Target, a transcriptional regulator: MKTPRRQTLENRAARLGLRLSEAGLHVKMEAANNCEAMPRWELSDGKYQDSLCGYATLAEVSEALDHKEIMAEL

Starting design, a 120-residue nanobody (VHH): QVQLQESGGGLVQAGGSLRLSCAASGRTDDIKRIAWFRQTPGKEREFVAAIGWRAGVTLYADSVKGRLTISRGNAKNTVSLQMNVLKPDDTAVYYCAAFTLIDGKVDAYWGQGTQVTVSS

The two are predicted to dock like this:
């Protein structure tokens, strides 16, 4: 069952051509070797993930989407 | 509403390092991100790096990945840009900017800039 917060962020991502999902094994394996925190979430455009290390929290996802929305308005 | 003050610019030899700081004051609760841009004479301002105000999520231009690091500064409401392995092409005026996003409208608040000069 998805929370309203998660669904809202999924909708924001979709408007930017991105998919929010739970971090997959590939992202988690990369993070274990190269990143400070283990991710729970990832954003992807279907070809490439948005961040090498993913995101540990929905607050971080929200901030990543803020960056993209701001760049789109510039 | 938001005032920004850059510091830390100067002259450095190629291959050297420099740390820029940006101090924010005023209505800082409205900030969504702090970013660094740079500009050389005759060119448009170029995005360098950004950091989210609350959670610290970073974003980098491809041209600077691996050499420049944006982070929270030691002092409250400050952001730092660590610049390593500097090249003459990094010579520019560096500006910090605070961005607000309210109802889909972006507003930007700019500092006055700090000069970085990298000699060969």
């Amino acid at each position: 069952m998805k929370t309203p917060r998660r669904q809202t962020l999924e909708n924001r991502a979709a408007r930017l051509g991105l998919r929010l999902s739970e971090a997959g094994l590939h992202v988690k394996m990369e993070a274990a070797n190269n990143c400070e925190a283990m991710p729970r979430w990832e954003l992807s455009d279907g070809k490439y993930q948005d961040s090498l290390c993913g995101y540990a929290t929905l607050a971080e996802v929200s901030e990543a989407l803020d960056h993209k929305e701001i760049m789109a308005e510039l | 509403q938001v005032q920004l003050q850059e510091s830390g610019g100067g002259l450095v030899q190629a291959g050297g390092s420099l740390r820029l700081s940006c101090a924010a004051s005023g209505r800082t609760d409205d900030i969504k991100r702090i970013a660094w841009f740079r500009q050389t004479p005759g060119k448009e301002r170029e995005f360098v790096a950004a950091i989210g105000w609350r959670a610290g999520v970073t974003l980098y231009a491809d041209s600077v990945k691996g050499r420049l690091t944006i982070s929270r500064g030691n002092a409250k409401n400050t952001v730092s840009l660590q610049m390593n392995v500097l090249k003459p092409d990094d010579t520019a005026v560096y500006y910090c900017a605070a961005f607000t996003l309210i109802d889909g409208k972006v507003d930007a608040y700019w500092g006055q800039g700090t000069q970085v000069t990298v000699s060969s």

The site lies mainly on the target's C-terminal helical stretch, where the acidic Glu60, Glu63, Asp66, Glu69 and Glu73 are interspersed with Ala59, Ala64, His67, Ile70 and Met71. The target's Arg5 and Arg12, also in helices, and its loop residues Tyr55 and Leu74 complete the surface.

All changes in binding are a computer model's assessment of predicted interfaces, so neither structures nor outcomes are measured. Every replacement is in the nanobody, which is numbered sequentially along its chain. Each round is compared with the working design, the best so far. Initially this is the starting design, which the model cannot place reliably on the target.

## Round 1: position 52

Gly52→Ser, in CDR2, gives weaker predicted binding. Serine adds a small hydroxyl side chain and restricts a flexible backbone position. Neither version has a reliable placement, so contacts cannot explain the difference, and the starting design stays.

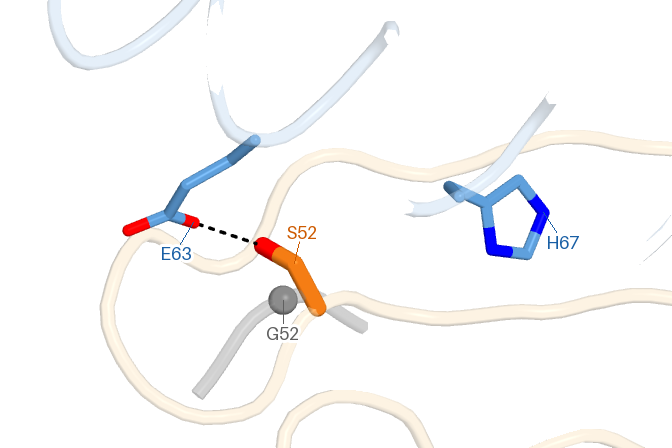
Gly52→Ser near target Glu63 and His67, with the old side chain in gray, the new one in orange and target residues in blue. Dashes in these pictures mark polar contacts in a single prediction; the text follows the consensus of the predictions, so the two can differ.

## Round 2: positions 54 and 99

With Arg54→Leu + Phe99→Val, the nanobody is predicted to bind worse. CDR2 loses a positive charge, and CDR3 trades an aromatic ring for a small branched group. The binding geometry remains uncertain, and neither replacement is kept.

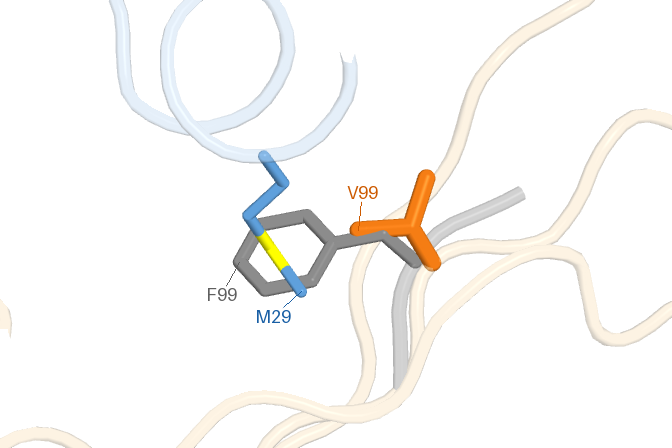
Phe99→Val near target Met29, with the old binder overlaid on the new pose.

## Round 3: positions 52 and 57

Gly52→Tyr + Val57→Tyr reduces predicted binding. The rings add considerable bulk to CDR2, but with no dependable complex it is unclear whether they crowd the target or disturb the loop. Both are dropped.

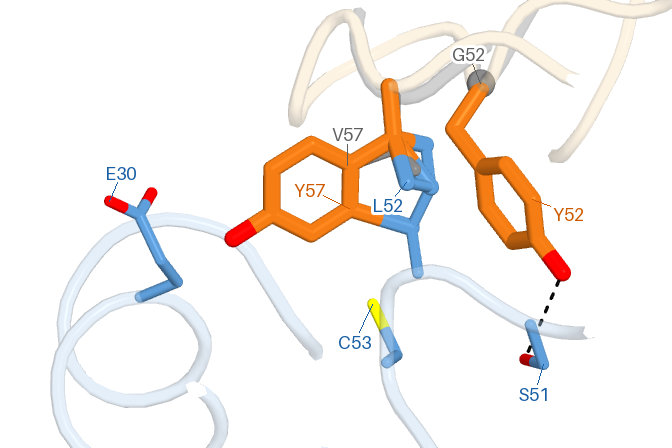
Gly52→Tyr + Val57→Tyr near target Glu30, Ser51, Leu52 and Cys53, with the old binder overlaid on the new pose.

## Round 4: positions 52 and 104

After Gly52→Pro + Gly104→Glu, predicted binding is weaker. CDR2 and CDR3 each lose a glycine, which may limit the shapes they can adopt. No trustworthy contacts are available to test that idea, and the working design stands.

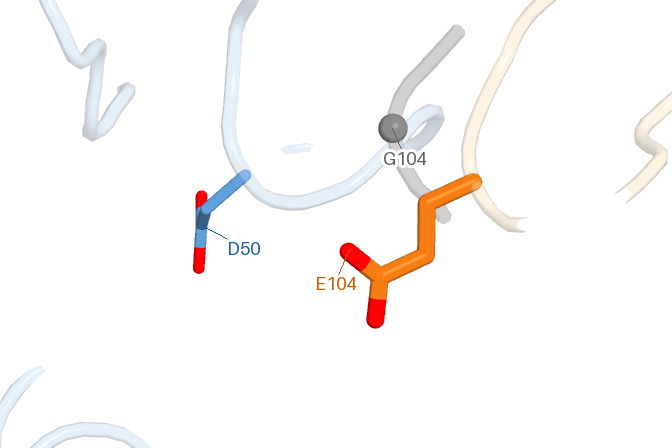
Gly104→Glu near target Asp50, with the old binder overlaid on the new pose.

## Round 5: positions 55 and 57

The Ala55→Arg + Val57→Arg variant is predicted to bind worse. Positive charge in CDR2 could in principle complement an acidic helix, yet the model still finds no convincing way to dock the nanobody. The arginines are not carried forward.

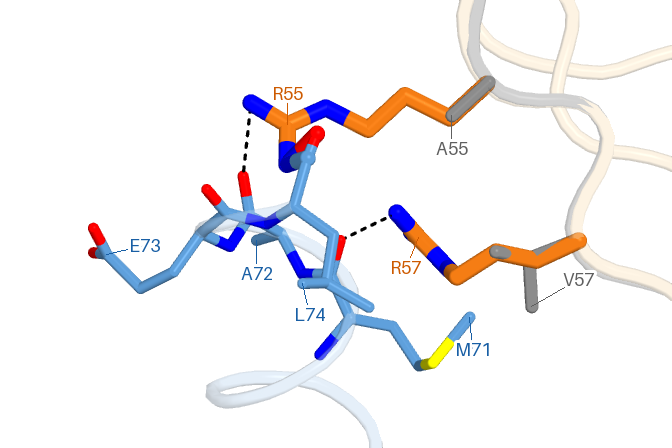
Ala55→Arg + Val57→Arg near target Met71, Ala72, Glu73 and Leu74, with the old binder overlaid on the new pose.

## Round 6: position 99

Phe99→Ser lowers predicted binding. A large hydrophobic side chain in CDR3 becomes small and polar. The ring may therefore be useful, although no reliable structure shows how, and phenylalanine stays.

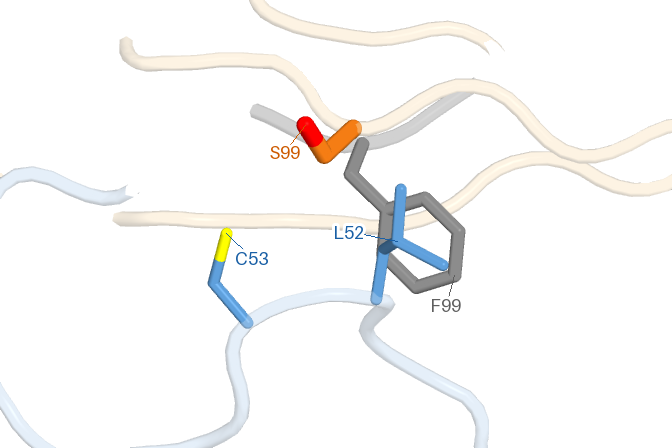
Phe99→Ser near target Leu52 and Cys53, with the old binder overlaid on the new pose.

## Round 7: positions 99 and 101

For Phe99→Ile + Leu101→Lys, predicted binding is reduced. CDR3 loses an aromatic ring and exchanges a nonpolar side chain for a charged one. The complex is too uncertain to assign the loss to either replacement, and both are discarded.

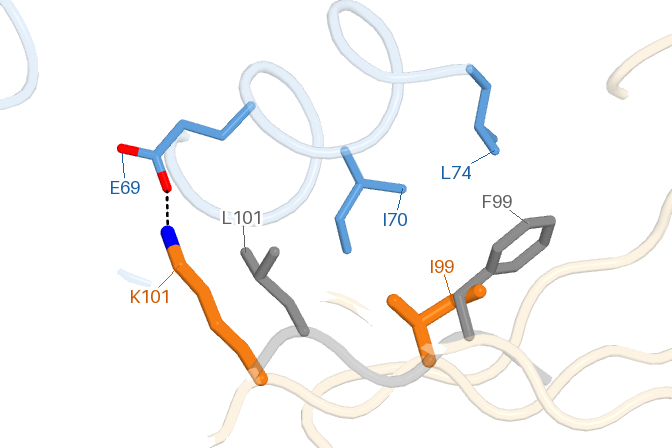
Phe99→Ile + Leu101→Lys near target Glu69, Ile70 and Leu74.

## Round 8: positions 99 and 101

Phe99→Leu + Leu101→Phe weakens predicted binding. The swap preserves the composition of CDR3, which suggests that the position of each side chain matters as well as overall hydrophobicity. Contacts remain unresolved, and the original order is retained.

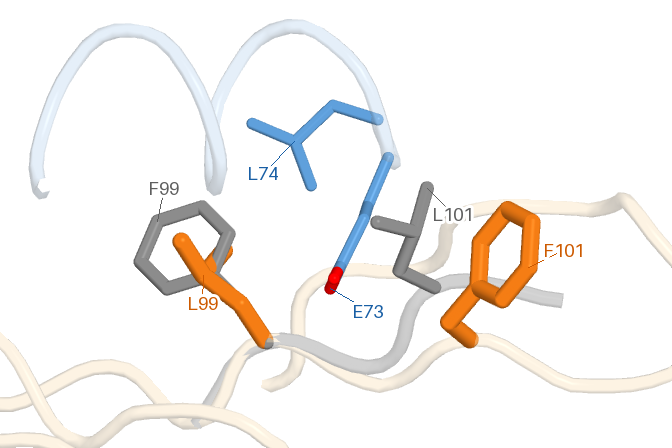
Phe99→Leu + Leu101→Phe near target Glu73 and Leu74, with the old binder overlaid on the new pose.

## Round 9: position 52

With Gly52→Asn, predicted binding is weaker. The amide can form hydrogen bonds, but no credible partner emerges on the target. As with serine, the cost may come from adding a side chain here, and glycine remains.

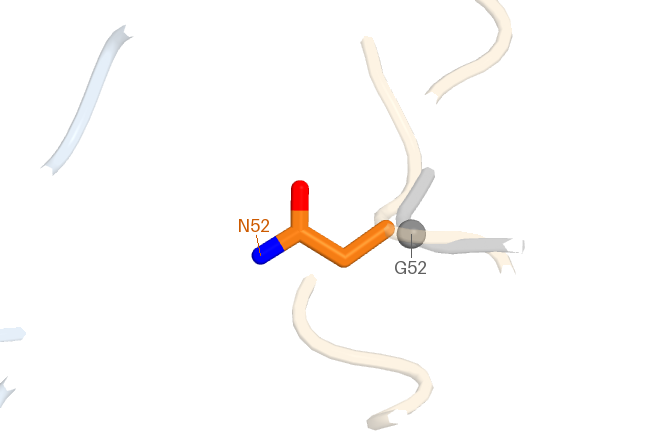
Gly52→Asn, with the old binder overlaid on the new pose and no target residue close enough to draw.

## Round 10: position 99

Phe99→Leu on its own is predicted to bind worse. Leucine keeps this CDR3 position hydrophobic, so the loss hints at a preference for the ring's size or flat shape. The placement is too doubtful to confirm this, and the replacement is dropped.

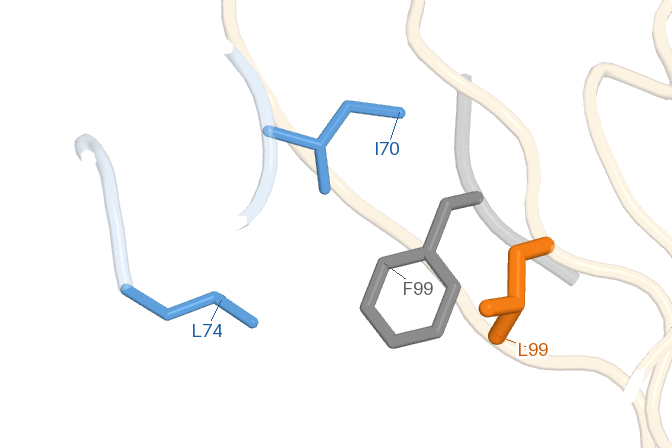
Phe99→Leu near target Ile70 and Leu74.

## Round 11: positions 56 and 101

Gly56→Pro + Leu101→Arg leads to reduced predicted binding. Proline constrains the CDR2 backbone, while arginine puts a charge in place of a hydrophobic group in CDR3. No dependable interface separates their effects, and neither is adopted.

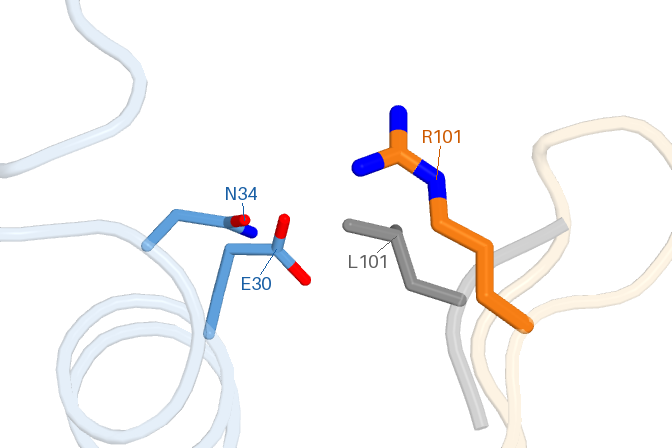
Leu101→Arg near target Glu30 and Asn34, with the old binder overlaid on the new pose.

## Round 12: positions 53 and 55

With Trp53→Lys + Ala55→Lys, the design is predicted to bind worse and is set aside. CDR2 loses its largest ring and gains flexible, positive side chains. As in round 5, the added charge does not settle the nanobody on the target, leaving no contacts to interpret.

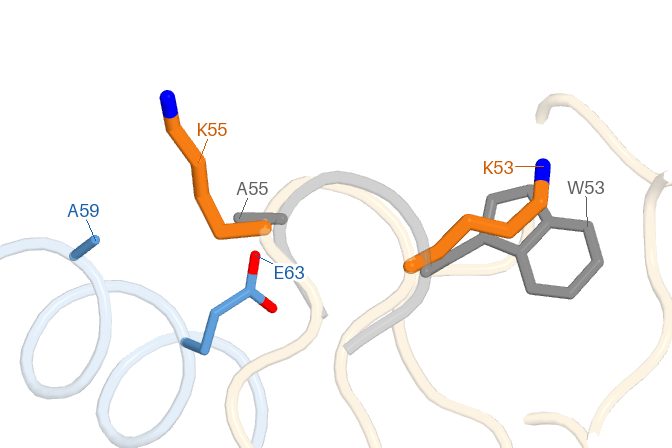
Trp53→Lys + Ala55→Lys near target Ala59 and Glu63, with the old binder overlaid on the new pose.

## Round 13: position 32

Lys32→Ile, in CDR1, makes predicted binding weaker. Isoleucine removes both the charge and the side chain's ability to form hydrogen bonds. Either could matter, but the geometry is still undetermined, and the working design keeps lysine.

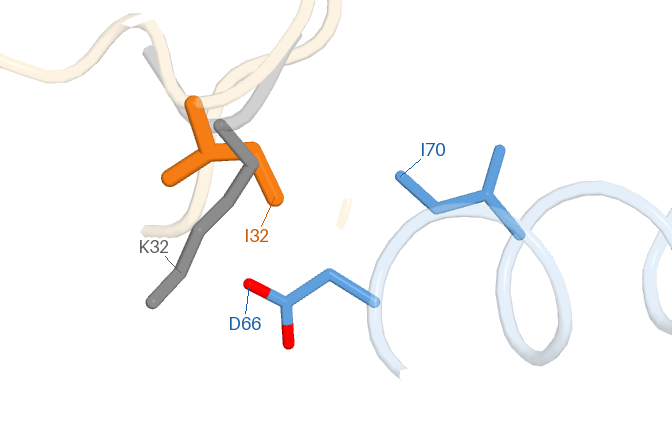
Lys32→Ile near target Asp66 and Ile70.

## Round 14: positions 52 and 104

Gly52→Gln + Gly104→Glu reduces predicted binding. As in round 4, CDR2 and CDR3 each give up a glycine, although glutamine constrains the backbone less than proline does. No reliable contacts account for the result, and the pair is discarded.

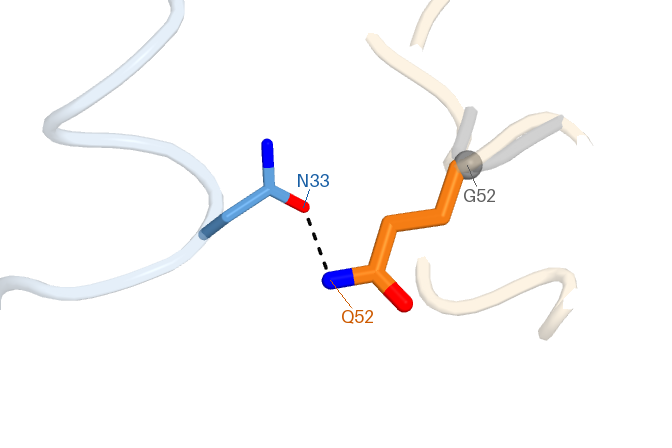
Gly52→Gln near target Asn33, with the old binder overlaid on the new pose.

## Round 15: positions 32 and 55

With Lys32→Asn + Ala55→Thr, predicted binding is stronger. The model now places the nanobody with some confidence, which it could not do with lysine and alanine. In CDR1, Asn32 hydrogen-bonds to the target's Asp66 and lies against both that residue and Ile70. In CDR2, Thr55 rests against the target's Glu63 and hydrogen-bonds to it.

Short, neutral hydrogen-bond donors plausibly suit these carboxylates because they can engage them with little loss of flexibility. That reading fits the earlier variants, since isoleucine at 32 has no side-chain donor, and arginine and lysine at 55 are long and mobile. Neither replacement is tested alone, so the gain belongs to the pair, and both enter the working design.

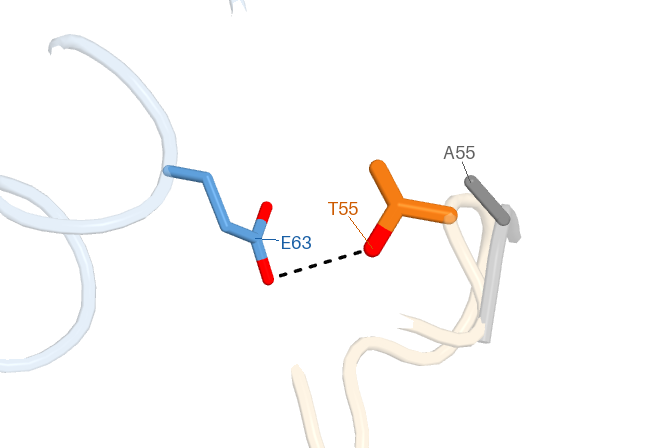
Ala55→Thr near target Glu63, with the old binder overlaid on the new pose.

## Round 16: positions 52 and 101

After Gly52→Thr + Leu101→Ala, predicted binding is much weaker. In the working design, Gly52 only grazes the target's Glu63, and Leu101 leans on its Asp66. The variant can no longer be placed reliably.

Threonine may crowd CDR2 or alter its shape, consistent with the losses in every other variant that replaces Gly52. Alanine may also be too short to maintain leucine's contact. The two effects cannot be separated, and both replacements are dropped.

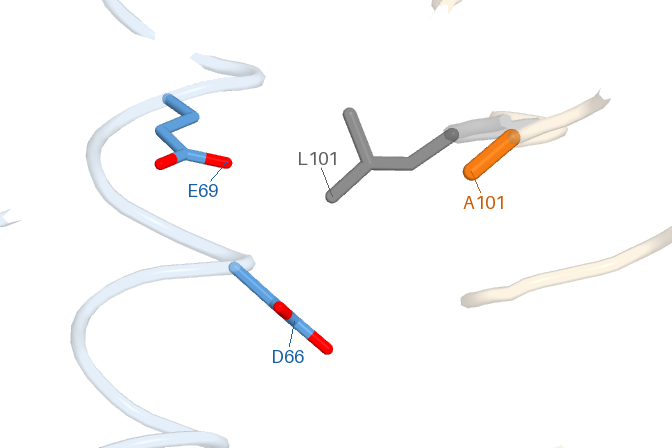
Leu101→Ala near target Asp66 and Glu69, with the variant overlaid on the earlier design's pose.

## Round 17: position 106

The Val106→Lys variant is predicted to bind far worse. Val106, in CDR3, sits against the target's Ile70 and Glu73, whereas with lysine the model loses its defined binding arrangement.

A positive charge might seem a good match for Glu73, but this position also covers the hydrophobic Ile70. The likely explanation is that a flexible, charged side chain provides that cover poorly. The working design keeps valine.

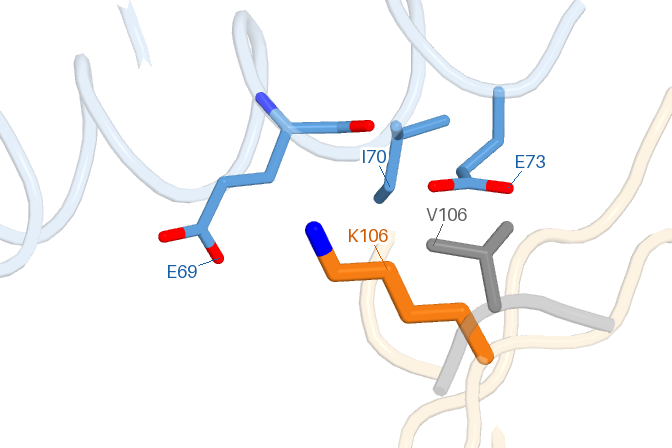
Val106→Lys near target Glu69, Ile70 and Glu73, with the variant overlaid on the earlier design's pose.

## Round 18: position 59

Leu59→Phe, in CDR2, improves predicted binding. Leucine contacts the target's His67, and phenylalanine keeps that contact while extending to Glu63 and Ala64. Elsewhere, the nanobody's Arg33 comes to rest against the target's Asp66.

The broad ring probably covers this part of the helix more fully, with the small Ala64 leaving it room. Because the replacement is made alone, the gain can be assigned to it, and Phe59 joins the working design.

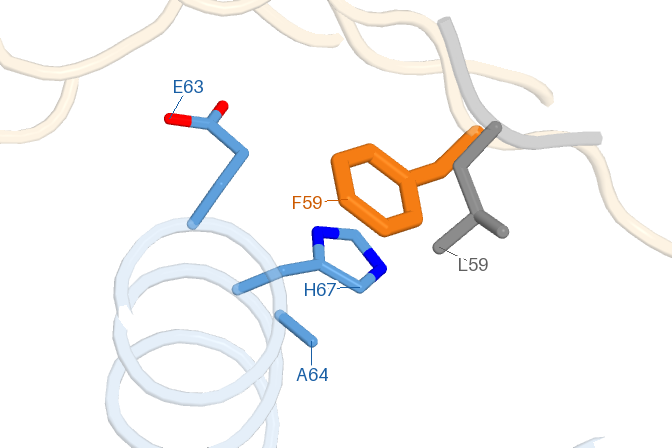
Leu59→Phe near target Glu63, Ala64 and His67.

## Round 19: positions 33 and 106

With Arg33→Met + Val106→Tyr, the nanobody is predicted to bind better. In CDR1, Arg33 forms salt bridges with the target's Glu63 and Asp66 and lies against Asp66, His67 and Ile70. Methionine gives up the acidic partners but retains His67 and Ile70. In CDR3, tyrosine preserves valine's contacts with the target's Ile70 and Glu73, and also reaches Asp66 and Glu69, hydrogen-bonding to both.

The surrounding interface adjusts. The nanobody's Trp53 and Arg54 gain backbone hydrogen bonds to the target's Glu63, although Arg54 also approaches the like-charged Arg5 of the target. The nanobody's Asn32, Val57 and Leu101 lose close contact with the target's Ile70, Glu63 and Asp66, respectively.

Tyrosine plausibly supplies what lysine lacks at 106, a rigid nonpolar surface for Ile70, while still offering a donor to the carboxylates. The new hydrogen bonds may offset the lost salt bridges, but neither replacement can be credited separately. Both are kept.

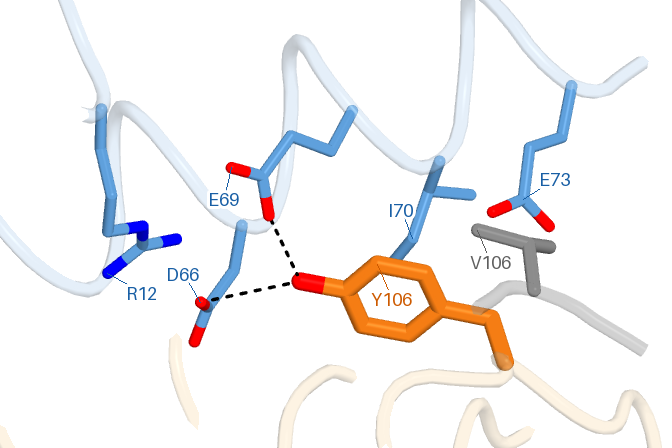
Val106→Tyr near target Arg12, Asp66, Glu69, Ile70 and Glu73.

## The final design and the target's preferences

The best design overall comes from round 19 and carries Lys32→Asn + Arg33→Met + Ala55→Thr + Leu59→Phe + Val106→Tyr. It is predicted to bind far better than the starting design, with moderate confidence in the modelled interface.

Final design: QVQLQESGGGLVQAGGSLRLSCAASGRTDDINMIAWFRQTPGKEREFVAAIGWRTGVTFYADSVKGRLTISRGNAKNTVSLQMNVLKPDDTAVYYCAAFTLIDGKYDAYWGQGTQVTVSS

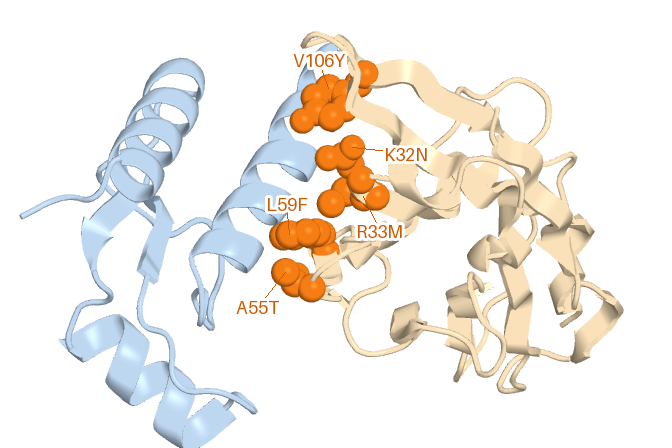
The whole final complex, with the target in pale blue, the binder in pale orange and side chains that differ from the start as orange spheres.

Along the target's acidic residues, the predictions favor neutral hydrogen-bond donors. The nanobody's Asn32 engages Asp66, Tyr106 engages Asp66 and Glu69, and Thr55 joins backbone hydrogen bonds from Trp53 and Arg54 at Glu63. Thr55 also lies against the target's Ala59 and Glu60, while the nanobody's Val57 meets Tyr55 and Glu60.

Over the rest of the site, the predictions favor aromatic and other nonpolar side chains. The nanobody's Phe59 spans Glu63, Ala64 and His67, its Met33 covers His67 and Ile70, and its Phe99 and Tyr106 also meet Ile70. The framework contributes Phe47 against the target's His67 and Met71, and Phe37 against Leu74.

The predictions disfavor replacing the nanobody's Gly52 or shrinking its Phe99, though most of that evidence comes from uncertain complexes. They also argue against adding positive charge simply because the site is acidic. Every variant that introduces lysine or arginine is predicted to bind worse, most clearly at 106, where a side chain that both covers Ile70 and can reach the neighboring carboxylates appears to fit best.